Reshaping a minibinder against a DUF2855 family protein

The surface covered by this 69-residue minibinder, on a DUF2855 family protein from Alteromonadaceae, was a patch of helices and loops. It offered phenylalanine and proline rings to pack against, scattered polar groups, and lysines along one side. All structures and outcomes here were computed, and none was measured in an assay.

Target sequence: MQKNNNLDNHTAFSIHTKKSNIAQQTLVPLPQQSLVKGEVRVRIERFGFSSNNVTYAVTGDTFGYWGFFPAWTPLGTVDENSGIVPVWGFAVVTDSEHPEVSVGQRLFGYLPMASHWIMSPQNVSAIGFSDNHVTRVANSPVYNQYMWCANDAMYDASREAWQANFRPLFLTSFVLKEHIAAQTVGLPTTILLTSASSKTAYGCAFLLKQLAHCEVVGLTSARSVDFVTDLACYDEVIEYSEVSNMRFTNPVWILDFAGNKALLQQLQEILDAKHRQTSFIGITDLQSQSNKPEGKIKGSVFFAPDHVKVLNKTWGKPNFNQKYAESWTFVAQRLAGHLMVEEHKGVANVLATYQSFLKGKVDTSQIVLCQW

Starting binder: MEELKKLIYEMYSKKRAKVLIELAEKISEEEQEEIYEILIPHIDDDEEEKAILFDFIKQIIYQKILQNN

Predicted structure:
Amino acid sequence: MQKNNNLDNHTAFSIHTKKSNIAQQTLVPLPQQSLVKGEVRVRIERFGFSSNNVTYAVTGDTFGYWGFFPAWTPLGTVDENSGIVPVWGFAVVTDSEHPEVSVGQRLFGYLPMASHWIMSPQNVSAIGFSDNHVTRVANSPVYNQYMWCANDAMYDASREAWQANFRPLFLTSFVLKEHIAAQTVGLPTTILLTSASSKTAYGCAFLLKQLAHCEVVGLTSARSVDFVTDLACYDEVIEYSEVSNMRFTNPVWILDFAGNKALLQQLQEILDAKHRQTSFIGITDLQSQSNKPEGKIKGSVFFAPDHVKVLNKTWGKPNFNQKYAESWTFVAQRLAGHLMVEEHKGVANVLATYQSFLKGKVDTSQIVLCQW
Amino acid sequence: MEELKKLIYEMYSKKRAKVLIELAEKISEEEQEEIYEILIPHIDDDEEEKAILFDFIKQIIYQKILQNN
């Protein structure tokens, strides 16, 4: 299957996923609509695809992911039984009725699995805009933000695949590393990351390796140990089944990406006097468990917005943006050395990609870039 | 809940505030107080910082809802 086998060359479409059976996807023509004042049309050109996108479908109702991109019928109504899976990717403006947006501009952001989409840019600037279409006004604001590629210090045309798959997750990795750096000045420390194969964990690990006073240790499953080792961002990689044999010279700071209470209790017991602290990354279920832990898991939540605020105050926003872009470039270059890009071109191949991830495809050593 | 509602409406647009409040009504009073305490230090955040915060707060509340069900 080569290209566009289900469409006329001029027909715009979206991919509808049946909410009651997310294995069922259908190519549906988009309604033919003239733009009204303030609207633009974009052509969606390339996007990342991973298990995260299947998660958007699985939790589409419970976490609200179906609310970003309504499943428009050819008649301009919404099929309430269907949703459109969101992706992170690149589009180009093909039509504009907005006085500040030019045809031909390339952008990055949160997009539907569709060939084209209509947006209503607001707060247009040199760096981007916010989509304020009536269907978007209640959405989380960060998903409404679109960045012009030409003016984005973090953009590199040769690394779009890595940007689409990793950049949306990078803020937490960055501010976490900066927090650890500030708290360990002059104090040799072992940083122990659970779920070491997760993108946030190894994004942080690449940055932590820059700190000469930190030893960076990853915990992972047997199935992931080869992948995690090959990333070369950890000084040591330990399987969960082997944690009882761990021995460290320095105090240990646990970064918990797993949210596994039993594991954390085990680690704290093994480390004993060497346990310095535990940070729960994101909001883990440990704080809200209905039955209180009898072993009392010591630690505190790492809440990224607190640290963004601290760094903005300490560095100022221009310096924050510069350091963030530099750190992204550093990590993206290293990911390019360790991950292979798998390009899936054409509607049939893109639909097959969704099916493979739905069936449990694991692509820890490869990242997927889709194109219609 | 009244203090939490007031805070959320001060920080976000009416439509976004309503989303967070409807989600917060699905968690316990103790958990609502936790959300309030998380938000208080951010009342003077600028628009970019509040946009980031919105996403994280929404995820926290969703996680608490799932843990309680």

Most of the starting interface came from the binder's fourth helix. Its L53, F56, I57 and I60 gathered around target F303, its A51 and F54 lay against target P141, and its Y62 reached target F63. Just before that helix, binder D44 and D45 paired with target K309, and binder D46 with target K317. A script chose the swaps, and each candidate was built on and compared with the baseline, meaning the best design so far. Swaps always refer to binder positions.

1. D44G with E49Y was strongly disfavored by the calculation. Binder D44 had formed a salt bridge from its loop to target K309, and binder E49, in helix 4, had hydrogen-bonded to target N312. The candidate could not be placed reliably, so its new contacts were unknown. Removing acids near the target's lysines plausibly hurt, though neither swap was tested alone.

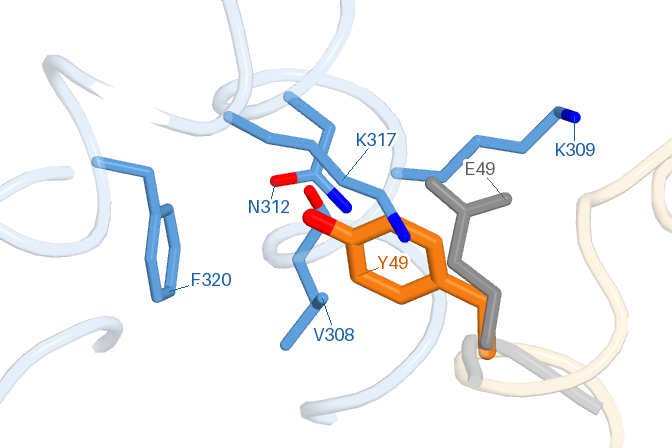
E49Y overlaid on the baseline pose near target K309, N312 and K317, with the old side chain gray, the new one orange and target residues blue. In every panel, a dashed line is a polar contact in that particular model; the description keeps to bonds found in a majority of the models.

2. With P41L, L53Y and F54A, computed binding went down sharply. In the baseline, binder L53 rested on target F303 and P305, binder F54 covered target S140 and P141, and the loop proline only grazed target K309. No dependable complex emerged. Tyrosine may have crowded one patch while alanine left the other uncovered.

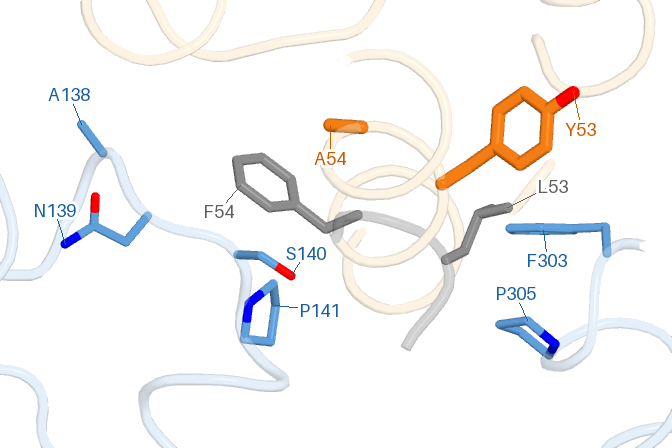
L53Y and F54A with target S140, P141, F303 and P305.

3. The pair S13F and Y62W also lowered computed binding by a wide margin. Binder S13, in a loop, had no consistent partner, whereas Y62 lay against target T62 and F63 and hydrogen-bonded to the F63 backbone. Tryptophan lacks that hydroxyl and needs more room, but without a trustworthy pose, the new phenylalanine could not be cleared of blame.

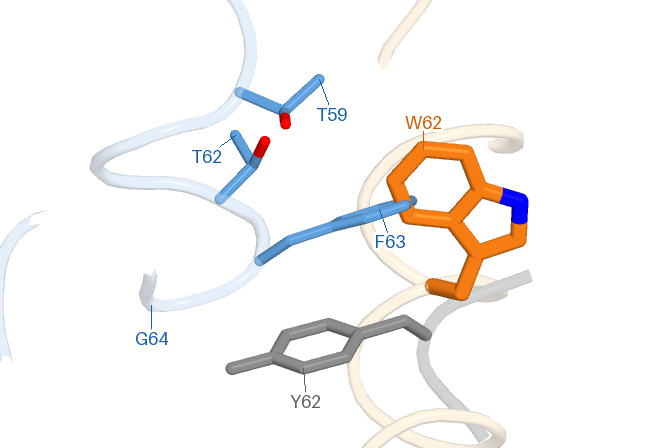
Y62W superimposed on the baseline pose beside target T62, F63 and G64.

4. V19K, Y62I and Q63Y together were favored by the calculation and became the baseline. Binder Q63 had only brushed the target, while tyrosine there packed against target I283 and Q287. Binder I62 gave up the backbone hydrogen bond but stayed on target T62 and F63, and position 19 still hardly reached target A138. Elsewhere, binder D55 gained contact with target S140 and a hydrogen bond to Y143, while binder I57 came off target F303. The broader ring at 63 was a reasonable explanation, but the credit belonged to the set.

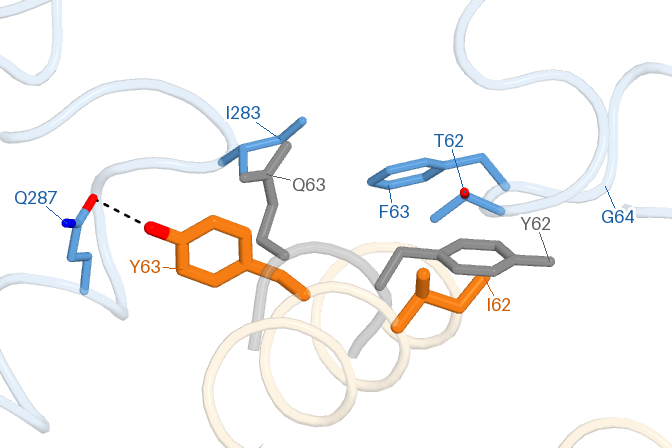
Q63Y and Y62I with target T62, F63, I283 and Q287.

5. Computed binding fell steeply for K15F plus R16E, both in helix 2. Binder K15 had leaned on target V137, and binder R16 had stretched across V137, A138 and P141 while donating a hydrogen bond to the N139 backbone. Glutamate is shorter and oppositely charged, and may have suited that largely nonpolar stretch poorly. The candidate's placement was too uncertain to check this.

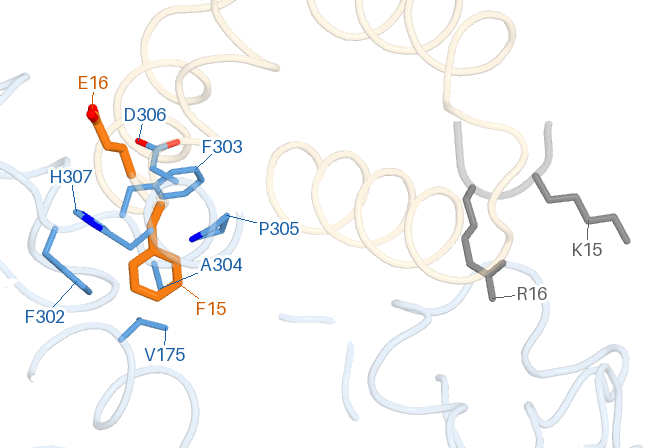
R16E and K15F laid onto the baseline pose, with target V175 and F302 through H307 drawn.

6. R16L with I52L raised computed binding, and both swaps were carried forward. Binder L16 lost arginine's hydrogen bond and its contact with target V137, but settled against A138, N139 and P141. In helix 4, I52 had touched only target L171, whereas leucine, which branches farther from the backbone, also reached P305 and V308. Binder K19 and K58 gained hydrogen bonds to the target's A138 backbone and S140, respectively, and binder E49 lost its packing against target N312. A better nonpolar fit at either swapped site could have explained the gain.

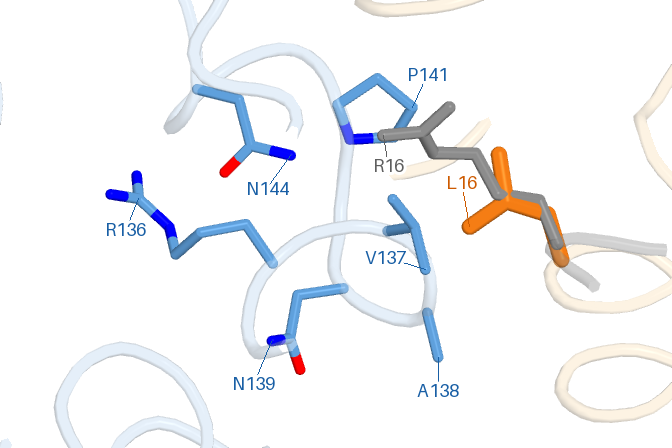
R16L beside target V137, A138, N139 and P141.

7. The calculation heavily disfavored the combination of D45K, A51K and K58R. Binder D45 had paired with target K309, A51 had sat on target P141, and K58 had hydrogen-bonded to target S140 and the F63 backbone. No reliable binding mode was found. Turning a salt bridge into a meeting of like charges was an obvious suspect, although the other swaps could have contributed.

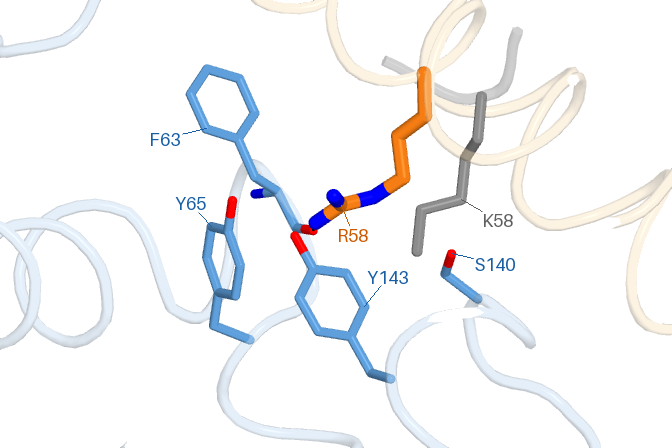
K58R with target F63, Y65, S140 and Y143.

8. For K19W and L52F, computed binding went far down. Tryptophan traded lysine's hydrogen bond to the target A138 backbone for packing on N139. Phenylalanine kept leucine's contacts with target L171, P305 and V308 and added A304. Binder H42 also gained packing on target D306, and binder K58 a hydrogen bond to target N139. These contacts did not explain the loss, though the larger rings may have fitted only with strain.

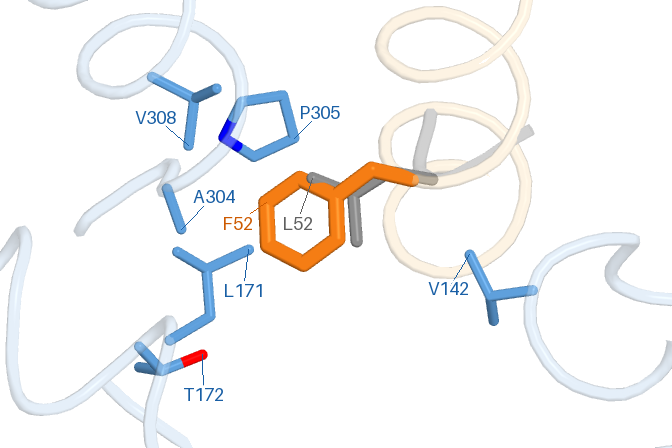
L52F among target L171, A304, P305 and V308.

9. A51L with L53F, both in helix 4, was strongly disfavored in the prediction. The original alanine had touched target P141, and the original leucine target F303 and P305. The enlarged side chains gave no credible pose. This was the second poor result with an aromatic residue at 53, suggesting limited room there, although both came with other swaps.

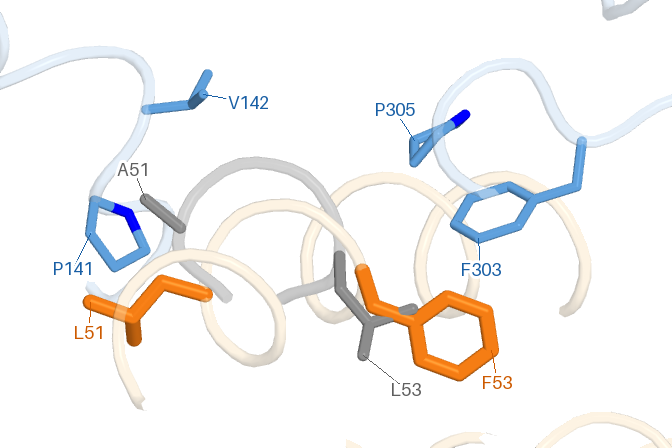
L53F and A51L with target P141, V142, F303 and P305.

10. Swapping in E48Y and F56M brought a large drop in computed binding. Binder E48 lost its salt bridge to target K317, and the tyrosine merely skimmed V142, L171 and K317. Methionine at 56 held on to target F303 and P305 but lost A304. The bridge from binder D44 to target K309 and the contact of binder Y63 with target Q287 also went, while binder H42 gained packing on target D306. Weaker charge pairing and the missing flat ring were both plausible causes.

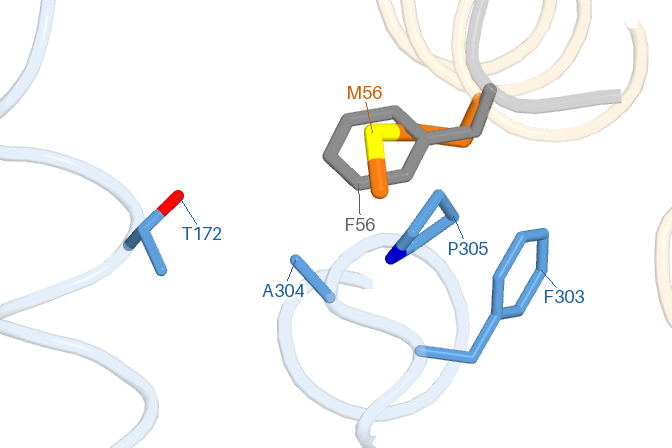
F56M next to target T172, F303, A304 and P305.

11. The candidate carrying E48Q, E49R and L52Q fell far below the baseline in computed binding. The old side chains had supplied, in order, a salt bridge to target K317, a hydrogen bond to N312, and packing on L171, P305 and V308. Their replacements could not be located with confidence. The set made the binder more positive near target lysines and put an amide at a greasy site, and either could have been costly.

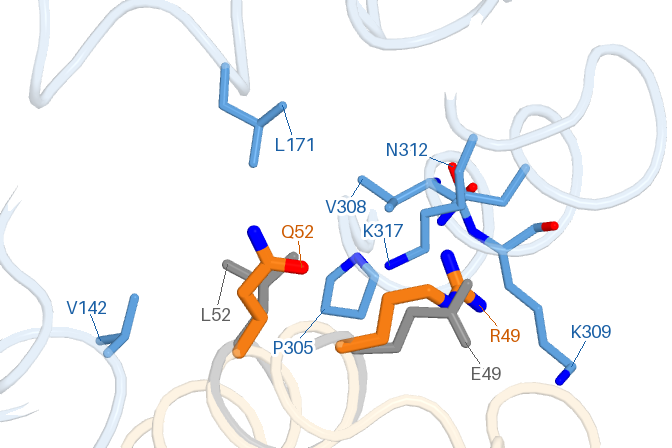
E49R and L52Q overlaid on the baseline pose near target L171, V308, N312 and K317.

12. L16N, H42F and Q67I were disfavored by a large computed margin. Binder L16 had covered target A138, N139 and P141. Binder H42, in a loop, had rested on target P305 and K309 and hydrogen-bonded to D306, while binder Q67 scarcely met the target. The complex was left unresolved, but asparagine offers less nonpolar surface than leucine, and phenylalanine cannot make histidine's hydrogen bond.

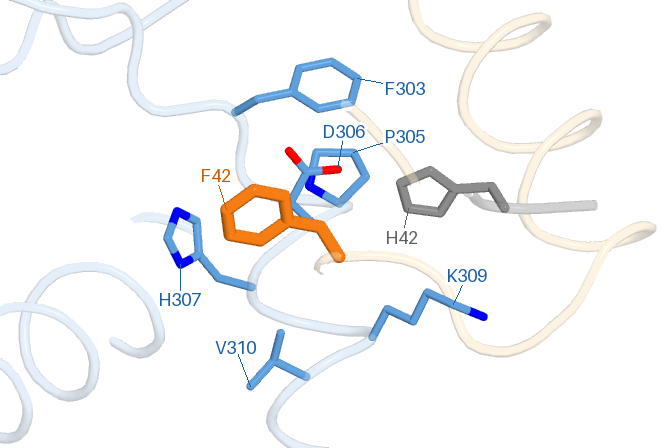
H42F placed on the baseline pose beside target P305, D306 and K309.

13. A51Y with F56Y left computed binding essentially unchanged, so the baseline stayed. Binder Y51 sat on target P141 as alanine had, which argued against bulk alone being the trouble in earlier swaps there. Binder Y56 kept the ring's contacts with target F303, A304 and P305 and added a hydrogen bond to T172. Any benefit may have been offset as binder K19 and Y63 let go of target A138 and Q287, respectively.

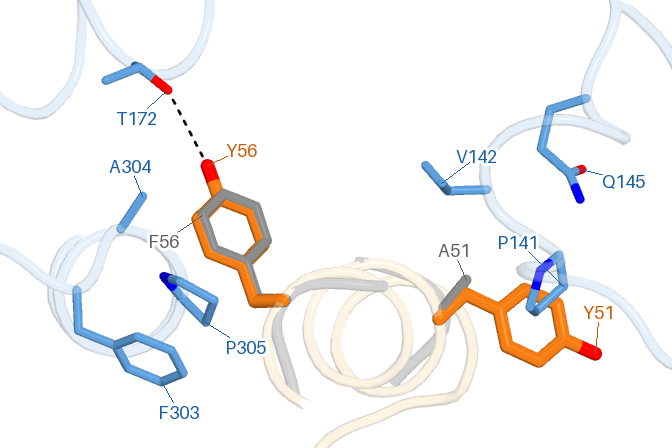
F56Y and A51Y with target P141, T172, F303 and P305.

14. F54R and Q59N, in helix 4, sent computed binding sharply down. Binder F54 had lain over target S140 and P141, and binder Q59 against target F63 and I283. No convincing arrangement was predicted for the candidate. Aromatic rings pack well on proline, so losing F54 may have mattered here as in candidate 2, and asparagine may have been too short at 59.

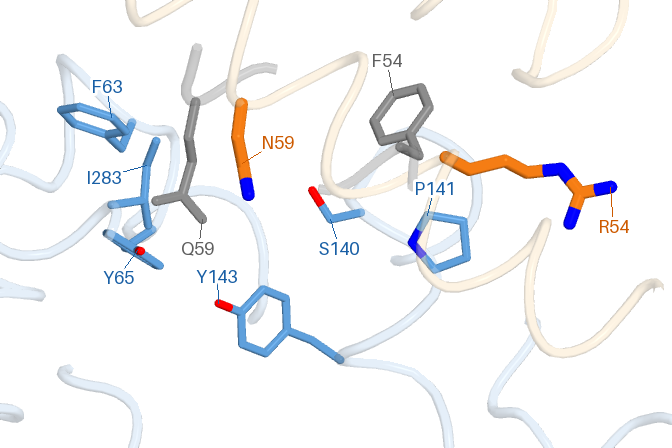
Q59N and F54R superimposed on the baseline pose with target F63, S140, P141 and I283.

15. The calculation strongly disfavored E34F, L52S and F56G. Binder E34, in helix 3, had no lasting target contact, but L52 and F56 together had covered target L171, F303, A304, P305 and V308. Serine and glycine would strip away most of that packing, and glycine tends to destabilize helices. This remained an inference, since the predicted placement was unreliable.

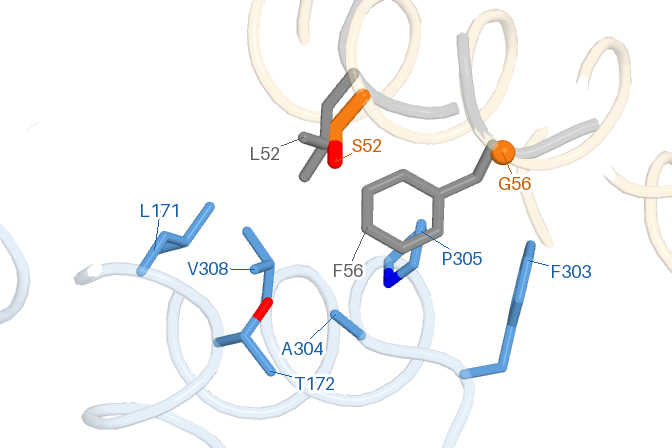
F56G and L52S laid onto the baseline pose near target L171, F303, P305 and V308.

16. With I38M and Q59K, computed binding went up, and the candidate became the baseline. Methionine in helix 3 touched target F303 just as isoleucine had. Binder K59 kept glutamine's contact with target F63, left I283, and hydrogen-bonded to Y65 and Y143. Meanwhile, binder K19 lost its hydrogen bond to target A138, and binder K58 those to target F63 and S140. Lysine's reach toward the tyrosines may have outweighed these losses, although its effect was not separated from that of I38M.

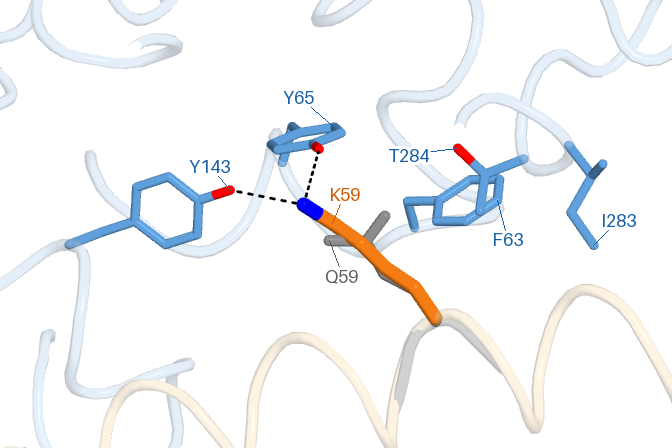
Q59K among target F63, Y65, Y143 and I283.

The best design overall was candidate 16, which carried R16L, V19K, I38M, I52L, Q59K, Y62I and Q63Y. Its interface was confidently predicted, and the calculation favored it greatly over the start.

Final binder: MEELKKLIYEMYSKKLAKKLIELAEKISEEEQEEIYEMLIPHIDDDEEEKALLFDFIKKIIIYKILQNN

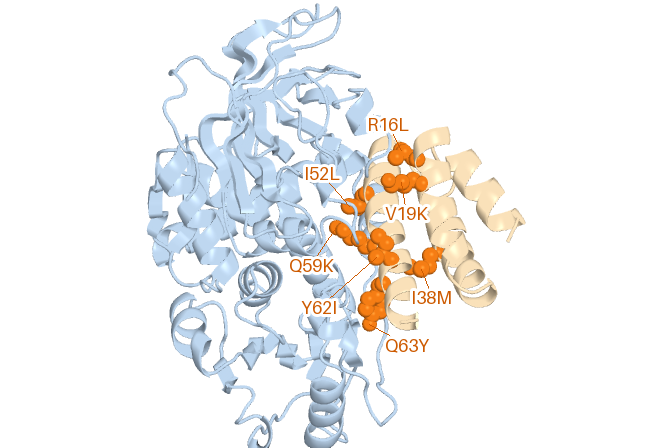
The whole final complex, with the target pale blue, the binder pale orange and side chains that differ from the start as orange spheres.

For this target, the predictions favored a helix with well-sized nonpolar side chains at its center. That meant leucine at binder 52 against target L171, P305 and V308, leucine at 53 and an aromatic ring at 56 against target F303 and P305, and phenylalanine at 54 over target P141. Leucine at 16 and methionine at 38 extended that packing from other helices. Farther along helix 4, the favored sets placed lysine at 59 by target Y65 and Y143, isoleucine at 62 on target F63, and tyrosine at 63 on target I283.

The predictions also favored keeping the acids at binder 44, 45, 46 and 48 opposite target K309 and K317, along with the hydrogen-bonding binder residues H42, E49 and D55. Because swaps always came in groups, each single-position preference was an inference. The things to avoid, by the calculation, were removing or reversing charge in the acidic stretch, putting aromatic rings at 52 or 53, making 52 polar, and giving up the rings at 54 or 56.